# Reading an interface: minibinder variants against ribosomal protein uL16

Our target was the bacterial large ribosomal subunit protein uL16.

Target sequence: MLEPKKVKYRRHHRGNRRGMASRGSHVAFGSYGLKAVTPGWITSRQIEAARITISRVVRKTGKMWIRIFPDKPITKKPAETRMGKGKGTPEYWVAVVKPGRILFEVEGISKEEAEEGFRRAGHKLPIKTKFAVRREI

Starting binder sequence: QTLKERVMAKLKDPKLQKISMALSKKYGGEPVVLEAGSEDETDEETKQKYVAALERRLARGVARARADGVPEEYVQLFHDSFMAFIEKFRAL

This is the structural model for those sequences.
């Protein structure tokens, strides 16, 4: 039986789909990344605080990637008086994050610098995080 | 009414919120990249680079959504929701 391409293609793809993590679970662009360990909502203010912290570490020599975006609006606020009952005003946006999601990546700095920057940035976030290293392809 | 107020009124509808988030995931594009500047670059200067990158990401996402035939009312909702975030973010 000489090489039916369709069979190899289907078998390979099927075998790999069951083992794939959620999208954005591996360091893809830089050398090091900050990975979520626990699930949660990260507000736009928390993303900005972490971004500033990491920007300061990479400012002179490196670059960074921001891999999350706070696209979920949070509209729950107790109704105020006067104008209407039950009316909520949107207050903020959040990124919905699952464990394993890469939040930030960096390149162009030492591993030690990245670890310290991510340790400090992790303190700005409401979830547990860990340091990740880009796997060689 | 401000852009934020109009958008958030629409996003109280769970169906529209799900559509807006799905479009953001599909057309939100690549990660935002911030490259090194000078050693004198301030936090405000890096914020302005981030804002500009967000605006470029949005423009690319809108163009792709239109090219894919997404109904214009949903493209506009996606655009306005993202712009409302950018406007609030500038004020931080």
């Amino acid at each position: 039986m000489l090489e039916p391409k369709k069979v190899k293609y289907r078998r390979h793809h099927r075998g790999n789909r069951r083992g794939m993590a959620s999208r954005g679970s591996h360091v893809a662009f830089g050398s090091y990344g900050l990975k979520a360990v626990t699930p949660g909502w990260i507000t736009s203010r928390q993303i900005e605080a972490a971004r500033i912290t990491i920007s300061r570490v990479v400012r002179k020599t490196g670059k960074m990637w921001i891999r999350i975006f706070p696209d979920k609006p949070i509209t729950k606020k107790p109704a105020e008086t006067r104008m209407g009952k039950g009316k909520g005003t949107p207050e903020y946006w959040v990124a919905v994050v699952k464990p394993g999601r890469i939040l930030f990546e960096v390149e162009g700095i030492s591993k030690e610098e990245a670890e310290e920057g991510f340790r400090r940035a992790g303190h700005k976030l409401p979830i547990k995080t860990k340091f990740a290293v880009r796997r060689e392809i | 009414q401000t852009l934020k107020e109009r958008v958030m009124a629409k996003l109280k509808d769970p169906k529209l919120q799900k559509i807006s988030m799905a479009l953001s995931k599909k057309y939100g594009g690549e990660p935002v990249v911030l490259e090194a500047g000078s050693e004198d670059e301030t936090d405000e200067e890096t914020k302005q680079k981030y804002v500009a990158a967000l605006e470029r990401r949005l423009a690319r996402g809108v163009a792709r959504a239109r090219a894919d035939g997404v109904p214009e009312e949903y493209v506009q909702l996606f655009h306005d929701s993202f712009m409302a975030f950018i406007e609030k973010f500038r004020a931080l």

Every structure and outcome here came from prediction, not from measurement.

## 1. M8G

We began in the binder's first helix, where M8 rested against target P73 and W93. The M8G candidate was predicted to bind about as strongly as the starting design, our first template, which stayed in place. Glycine only grazed target G88 and P90, so the methionine's packing seemed dispensable.

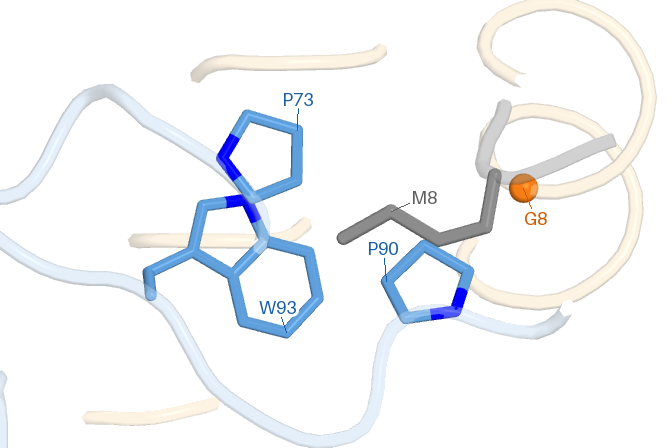
M8G near target P73, P90 and W93, with the old side chain gray, the new one orange and target residues blue. These views use one predicted model apiece and draw its polar contacts as dashes; the text follows the consensus of the predictions, so the two can differ.

## 2. T46F

In helix 3, binder T46 hydrogen-bonded to target R51. With T46F in place, predicted binding fell far below the template's. No reliable pose emerged, so we could only infer that a bulky ring with no hydroxyl suited this polar spot poorly.

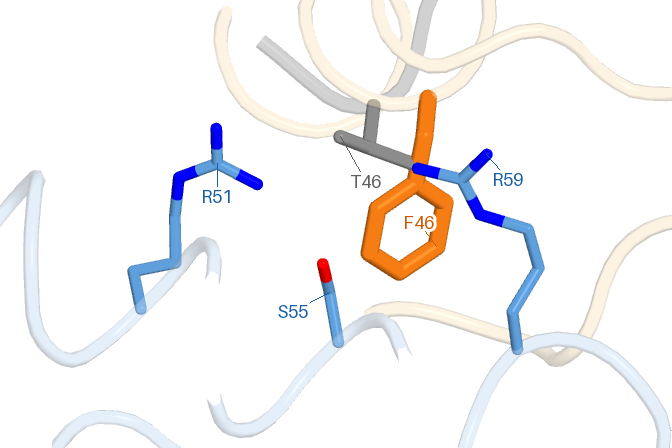
T46F beside target R51, S55 and R59.

## 3. K12L/E35M

Next came a pair. Binder K12 had no steady partner, while E35 formed a salt bridge with target K63. The estimated affinity of K12L/E35M was far lower than the template's. The binder could not be placed with confidence. Losing the charge pair was a plausible cause, but neither mutation was tested alone.

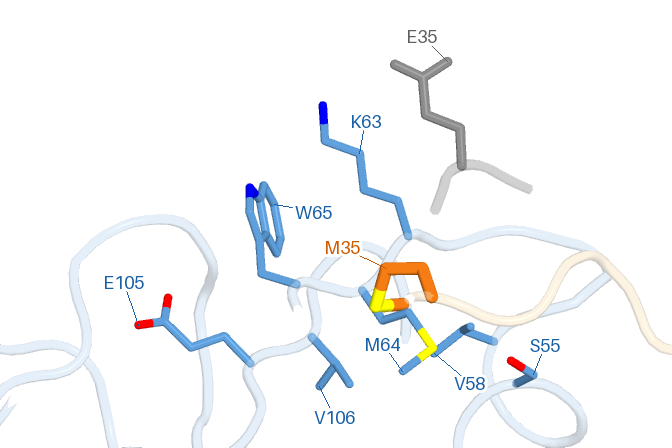
E35M, laid onto the template's pose, near target K63, M64 and W65.

## 4. S20Y/F82R

Binder S20, in helix 2, made no lasting contact, and F82, in helix 4, leaned on target F69. In the predictions, S20Y/F82R far outperformed the template and replaced it. Y20 packed against target D71 and P73 and hydrogen-bonded to the D71 backbone, while R82 still met F69. Tyrosine probably filled space beyond serine's reach, though the credit belonged to the pair.

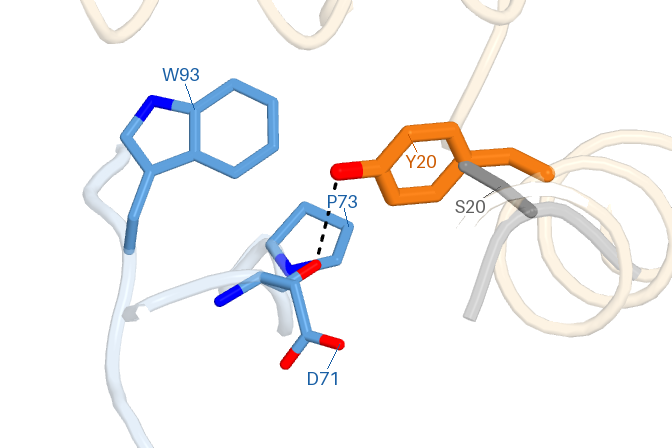
S20Y with target D71, P73 and W93.

## 5. R57K/L92F

Binder R57, in helix 3, now only brushed target F69, and the terminal L92 lacked a steady contact. Modelled binding of R57K/L92F was about as strong as the template's, and neither mutation was kept. Lysine remained marginal, while F92 settled against target R45, a new contact without an evident net benefit.

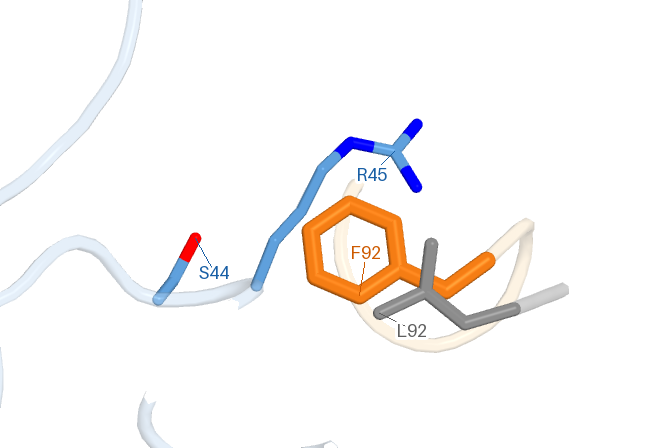
L92F beside target S44 and R45.

## 6. L34N/R82K

On the binder's strand, L34 paired its backbone with target M64 and packed against R51, M64 and I66. Binder R82 touched target F69. With L34N/R82K in place, the modelled binder fell far short of the template. N34 retained only its M64 contacts, and K82 merely skimmed target D71. Lost packing at either site could have been responsible.

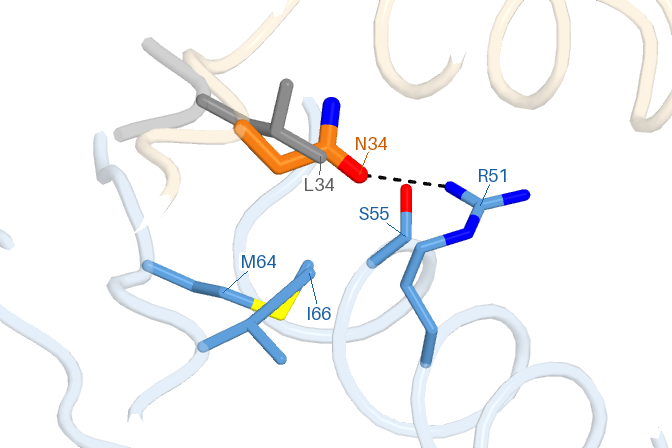
L34N among target R51, S55, M64 and I66.

## 7. S24Y

Back in helix 2, binder S24 hydrogen-bonded to target D71. The affinity of S24Y was estimated to be lower than the template's. Tyrosine lay against D71 without that bond, and binder R82 and F85 lost their packing on target F69. A small hydroxyl group apparently fitted better than a large ring.

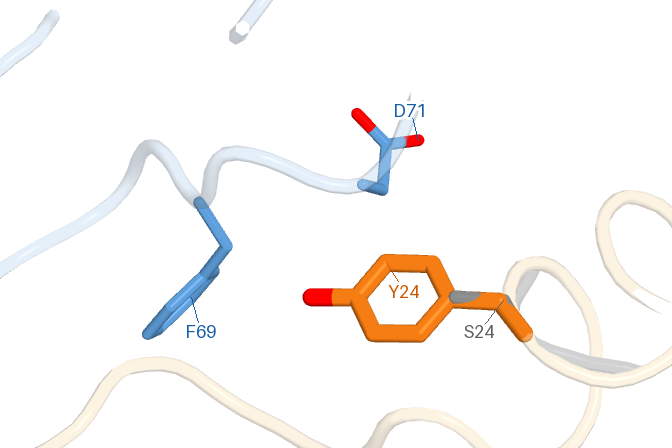
S24Y near target F69 and D71.

## 8. S38W/E41W

In the loop after the strand, binder S38 grazed target R59, while E41 held it through packing and a backbone hydrogen bond. Against the template, S38W/E41W was predicted to do far worse. W38 lay on target R51, W41 scarcely reached it, and binder D43 lost its salt bridge to target R56. Together, the bulky rings may have displaced the loop.

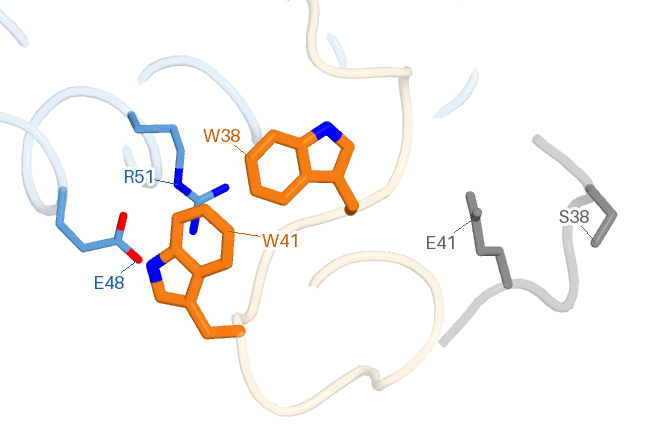
S38W/E41W near target E48 and R51, with the old binder laid onto the new pose.

## 9. L34K

Here binder L34, nestled against target R51, M64 and I66, changed alone. Predicted binding was weaker for L34K than for the template. Lysine hardly met M64, and binder A36 lost its packing on target T61 and G62. Like the asparagine candidate, this suggested a site preferring a hydrophobic side chain; nearby R51 may also have repelled the charge.

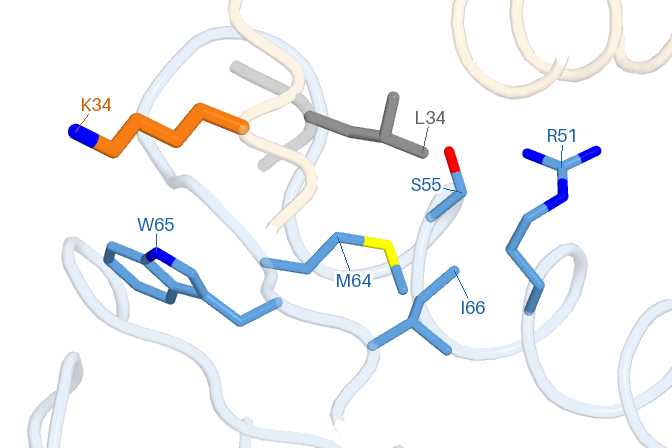
L34K among target R51, M64 and I66.

## 10. M21Q

Binder M21, in helix 2, lay across target D71 and K72. With M21Q in place, the binder appeared to match the template in the predictions and was not carried forward. Glutamine only brushed K72, suggesting that this packing contributed little.

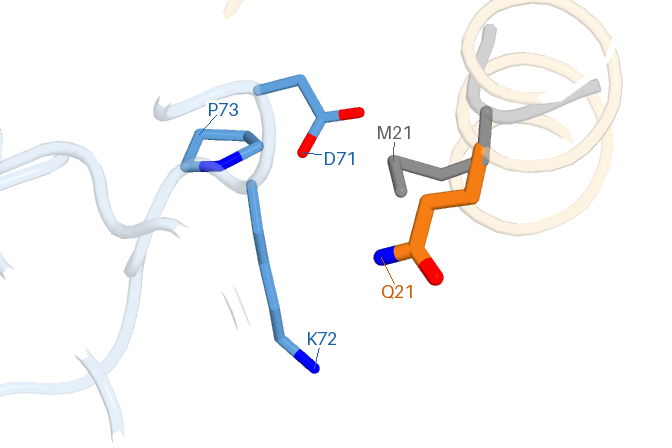
M21Q beside target D71, K72 and P73.

## 11. Y50I

From helix 3, binder Y50 pressed against target R51 and I66. The estimated affinity of Y50I fell below the template's. Isoleucine kept R51 but missed I66, and binder L34 lost I66 too. The longer aromatic side chain probably held this cluster together.

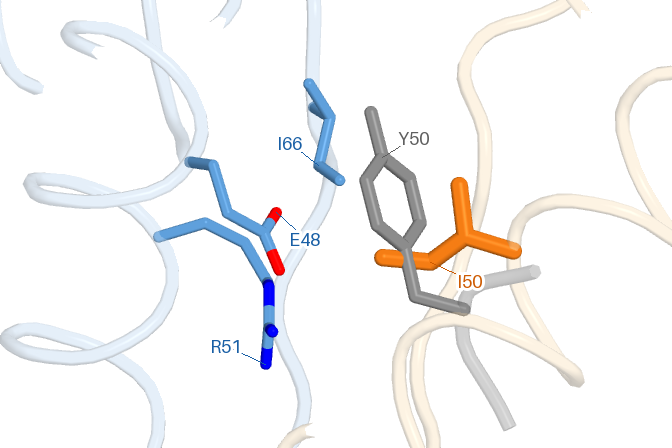
Y50I with target E48, R51 and I66.

## 12. L54K

One turn along, binder L54 rested on target F69. The L54K candidate was computed to underperform the template by a wide margin. Lysine found no stable partner, presumably because a charged side chain made a poor substitute for leucine against that hydrophobic ring.

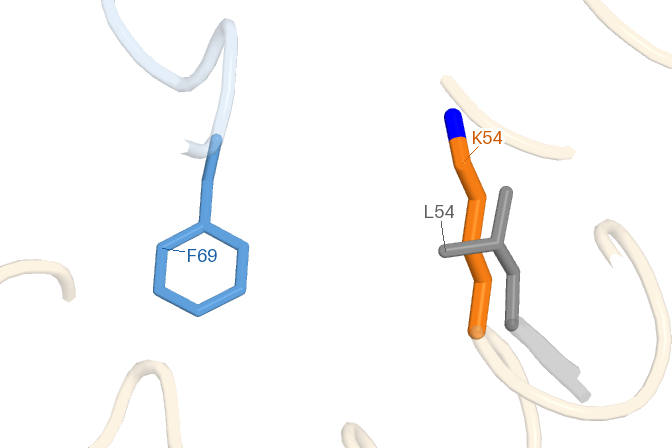
L54K near target F69.

## 13. K12R

By now binder K12, in helix 1, packed against target T75. Binding was predicted to be stronger with K12R, which became the template. Arginine kept T75 and added a salt bridge to target E91. Its broad guanidinium group likely reached the carboxylate more easily than lysine's amine had.

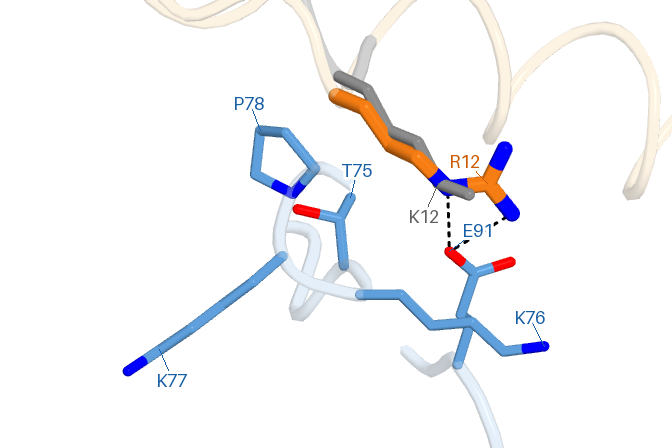
K12R near target T75, K76 and E91.

## 14. Q17F

Binder Q17, in helix 2, touched target P73. With Q17F in place, the modelled binder roughly equalled the template, which was retained. The ring covered target K72 as well as P73, but binder M8 lost target Y92 and binder R12 lost target T75. Those changes may have cancelled out.

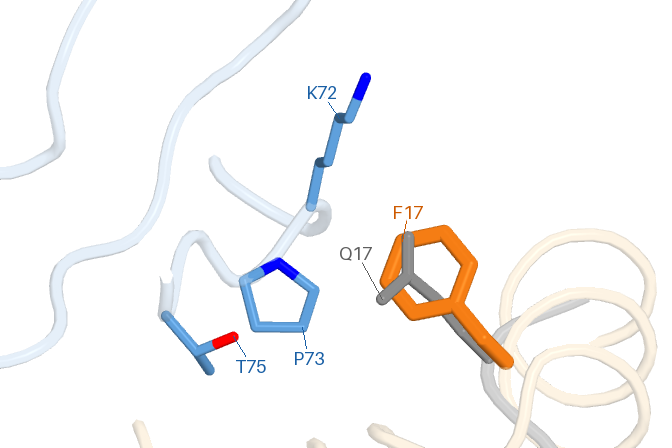
Q17F beside target K72, P73 and T75.

## 15. F85I

In helix 4, binder F85 sat among target S44, F69, P70 and W93. The affinity of F85I was estimated to exceed the template's, and this candidate took its place. Isoleucine kept all but S44, which binder F89 picked up. Binder T46 gained a backbone hydrogen bond to target R51, and binder K47 reached target E48. The smaller hydrophobe perhaps let the helices settle closer.

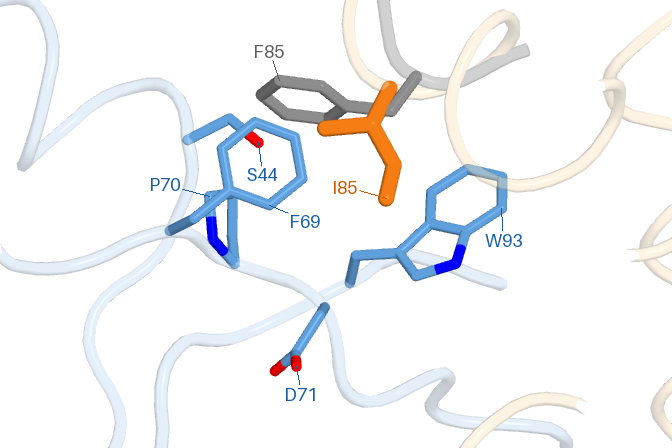
F85I among target S44, F69, P70 and W93.

## 16. F89N

A turn further on, binder F89 covered target S44, I47, E48 and P70. In predicted standing, F89N was about level with the template and was not adopted. Asparagine hydrogen-bonded to E48, possibly offsetting the lost packing, although binder T46 also lost its hydrogen bonding to target R51.

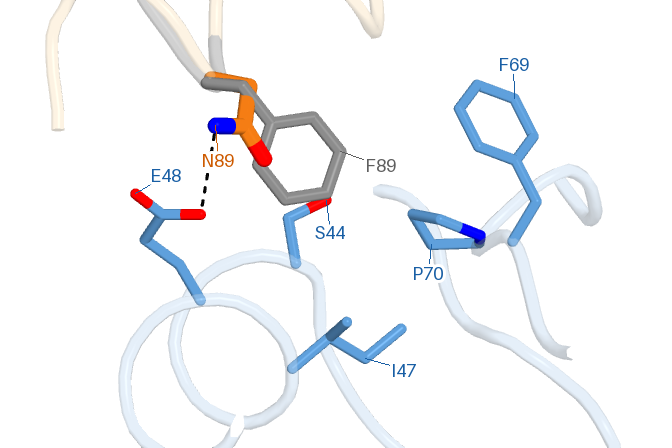
F89N near target S44, I47, E48 and P70.

## 17. M21Y/F89N

This candidate changed both binder M21, against target D71 and K72, and binder F89, on the patch around target E48. Modelled binding of M21Y/F89N was about as strong as the template's, so the template stayed. Y21 preserved methionine's contacts and N89 again bonded to E48, suggesting that both positions were tolerant.

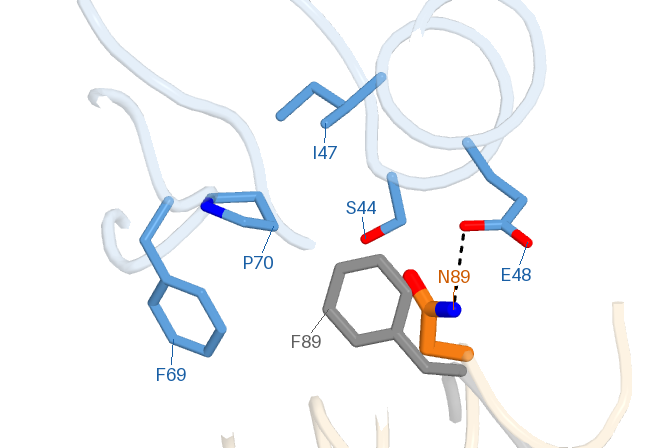
F89N in the M21Y/F89N candidate, near target S44, I47, E48 and P70.

## What the predictions favored

The best design overall carried K12R/S20Y/F82R/F85I and was predicted to bind far better than the starting one.

Final binder sequence: QTLKERVMAKLRDPKLQKIYMALSKKYGGEPVVLEAGSEDETDEETKQKYVAALERRLARGVARARADGVPEEYVQLFHDSRMAIIEKFRAL

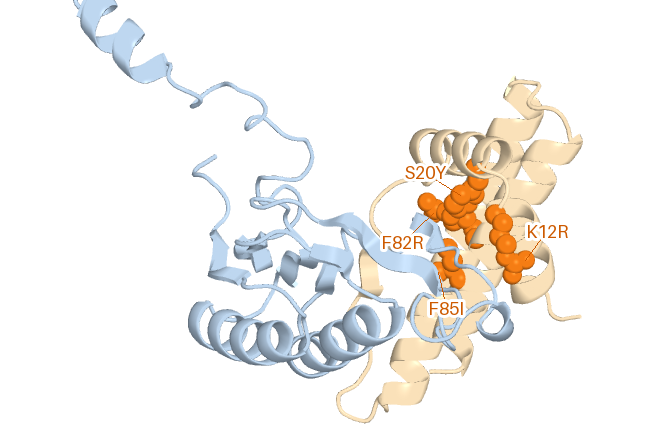
The final complex, with the target pale blue, the binder pale orange and the K12R/S20Y/F82R/F85I side chains as orange spheres.

So what did uL16 ask of a binder? The predictions favored a strand paired with the backbone of target M64 and I66, supported by hydrophobic L34 and aromatic Y50 on the binder. Over target F69 they favored aliphatic side chains: leucine at binder position 54 and isoleucine at 85.

Around that core, they preferred well-placed polar groups: binder R12 reaching target E91, and the small hydroxyl side chains of binder S24 and T46 meeting target D71 and R51, respectively. Binder Y20 and R82 were favored as a pair, and both engaged target D71 in the final model, R82 through a salt bridge. Binder positions 8, 17, 21, 57, 89 and 92 tolerated the mutations tried.

The predictions argued against lysine at binder position 34 or 54, isoleucine at 50, and large rings at 24 or 46. They also disfavored K12L/E35M, L34N/R82K and S38W/E41W, each judged only as a pair. Overall, they rewarded keeping the hydrophobic patches covered and giving each polar partner a side chain of the right reach.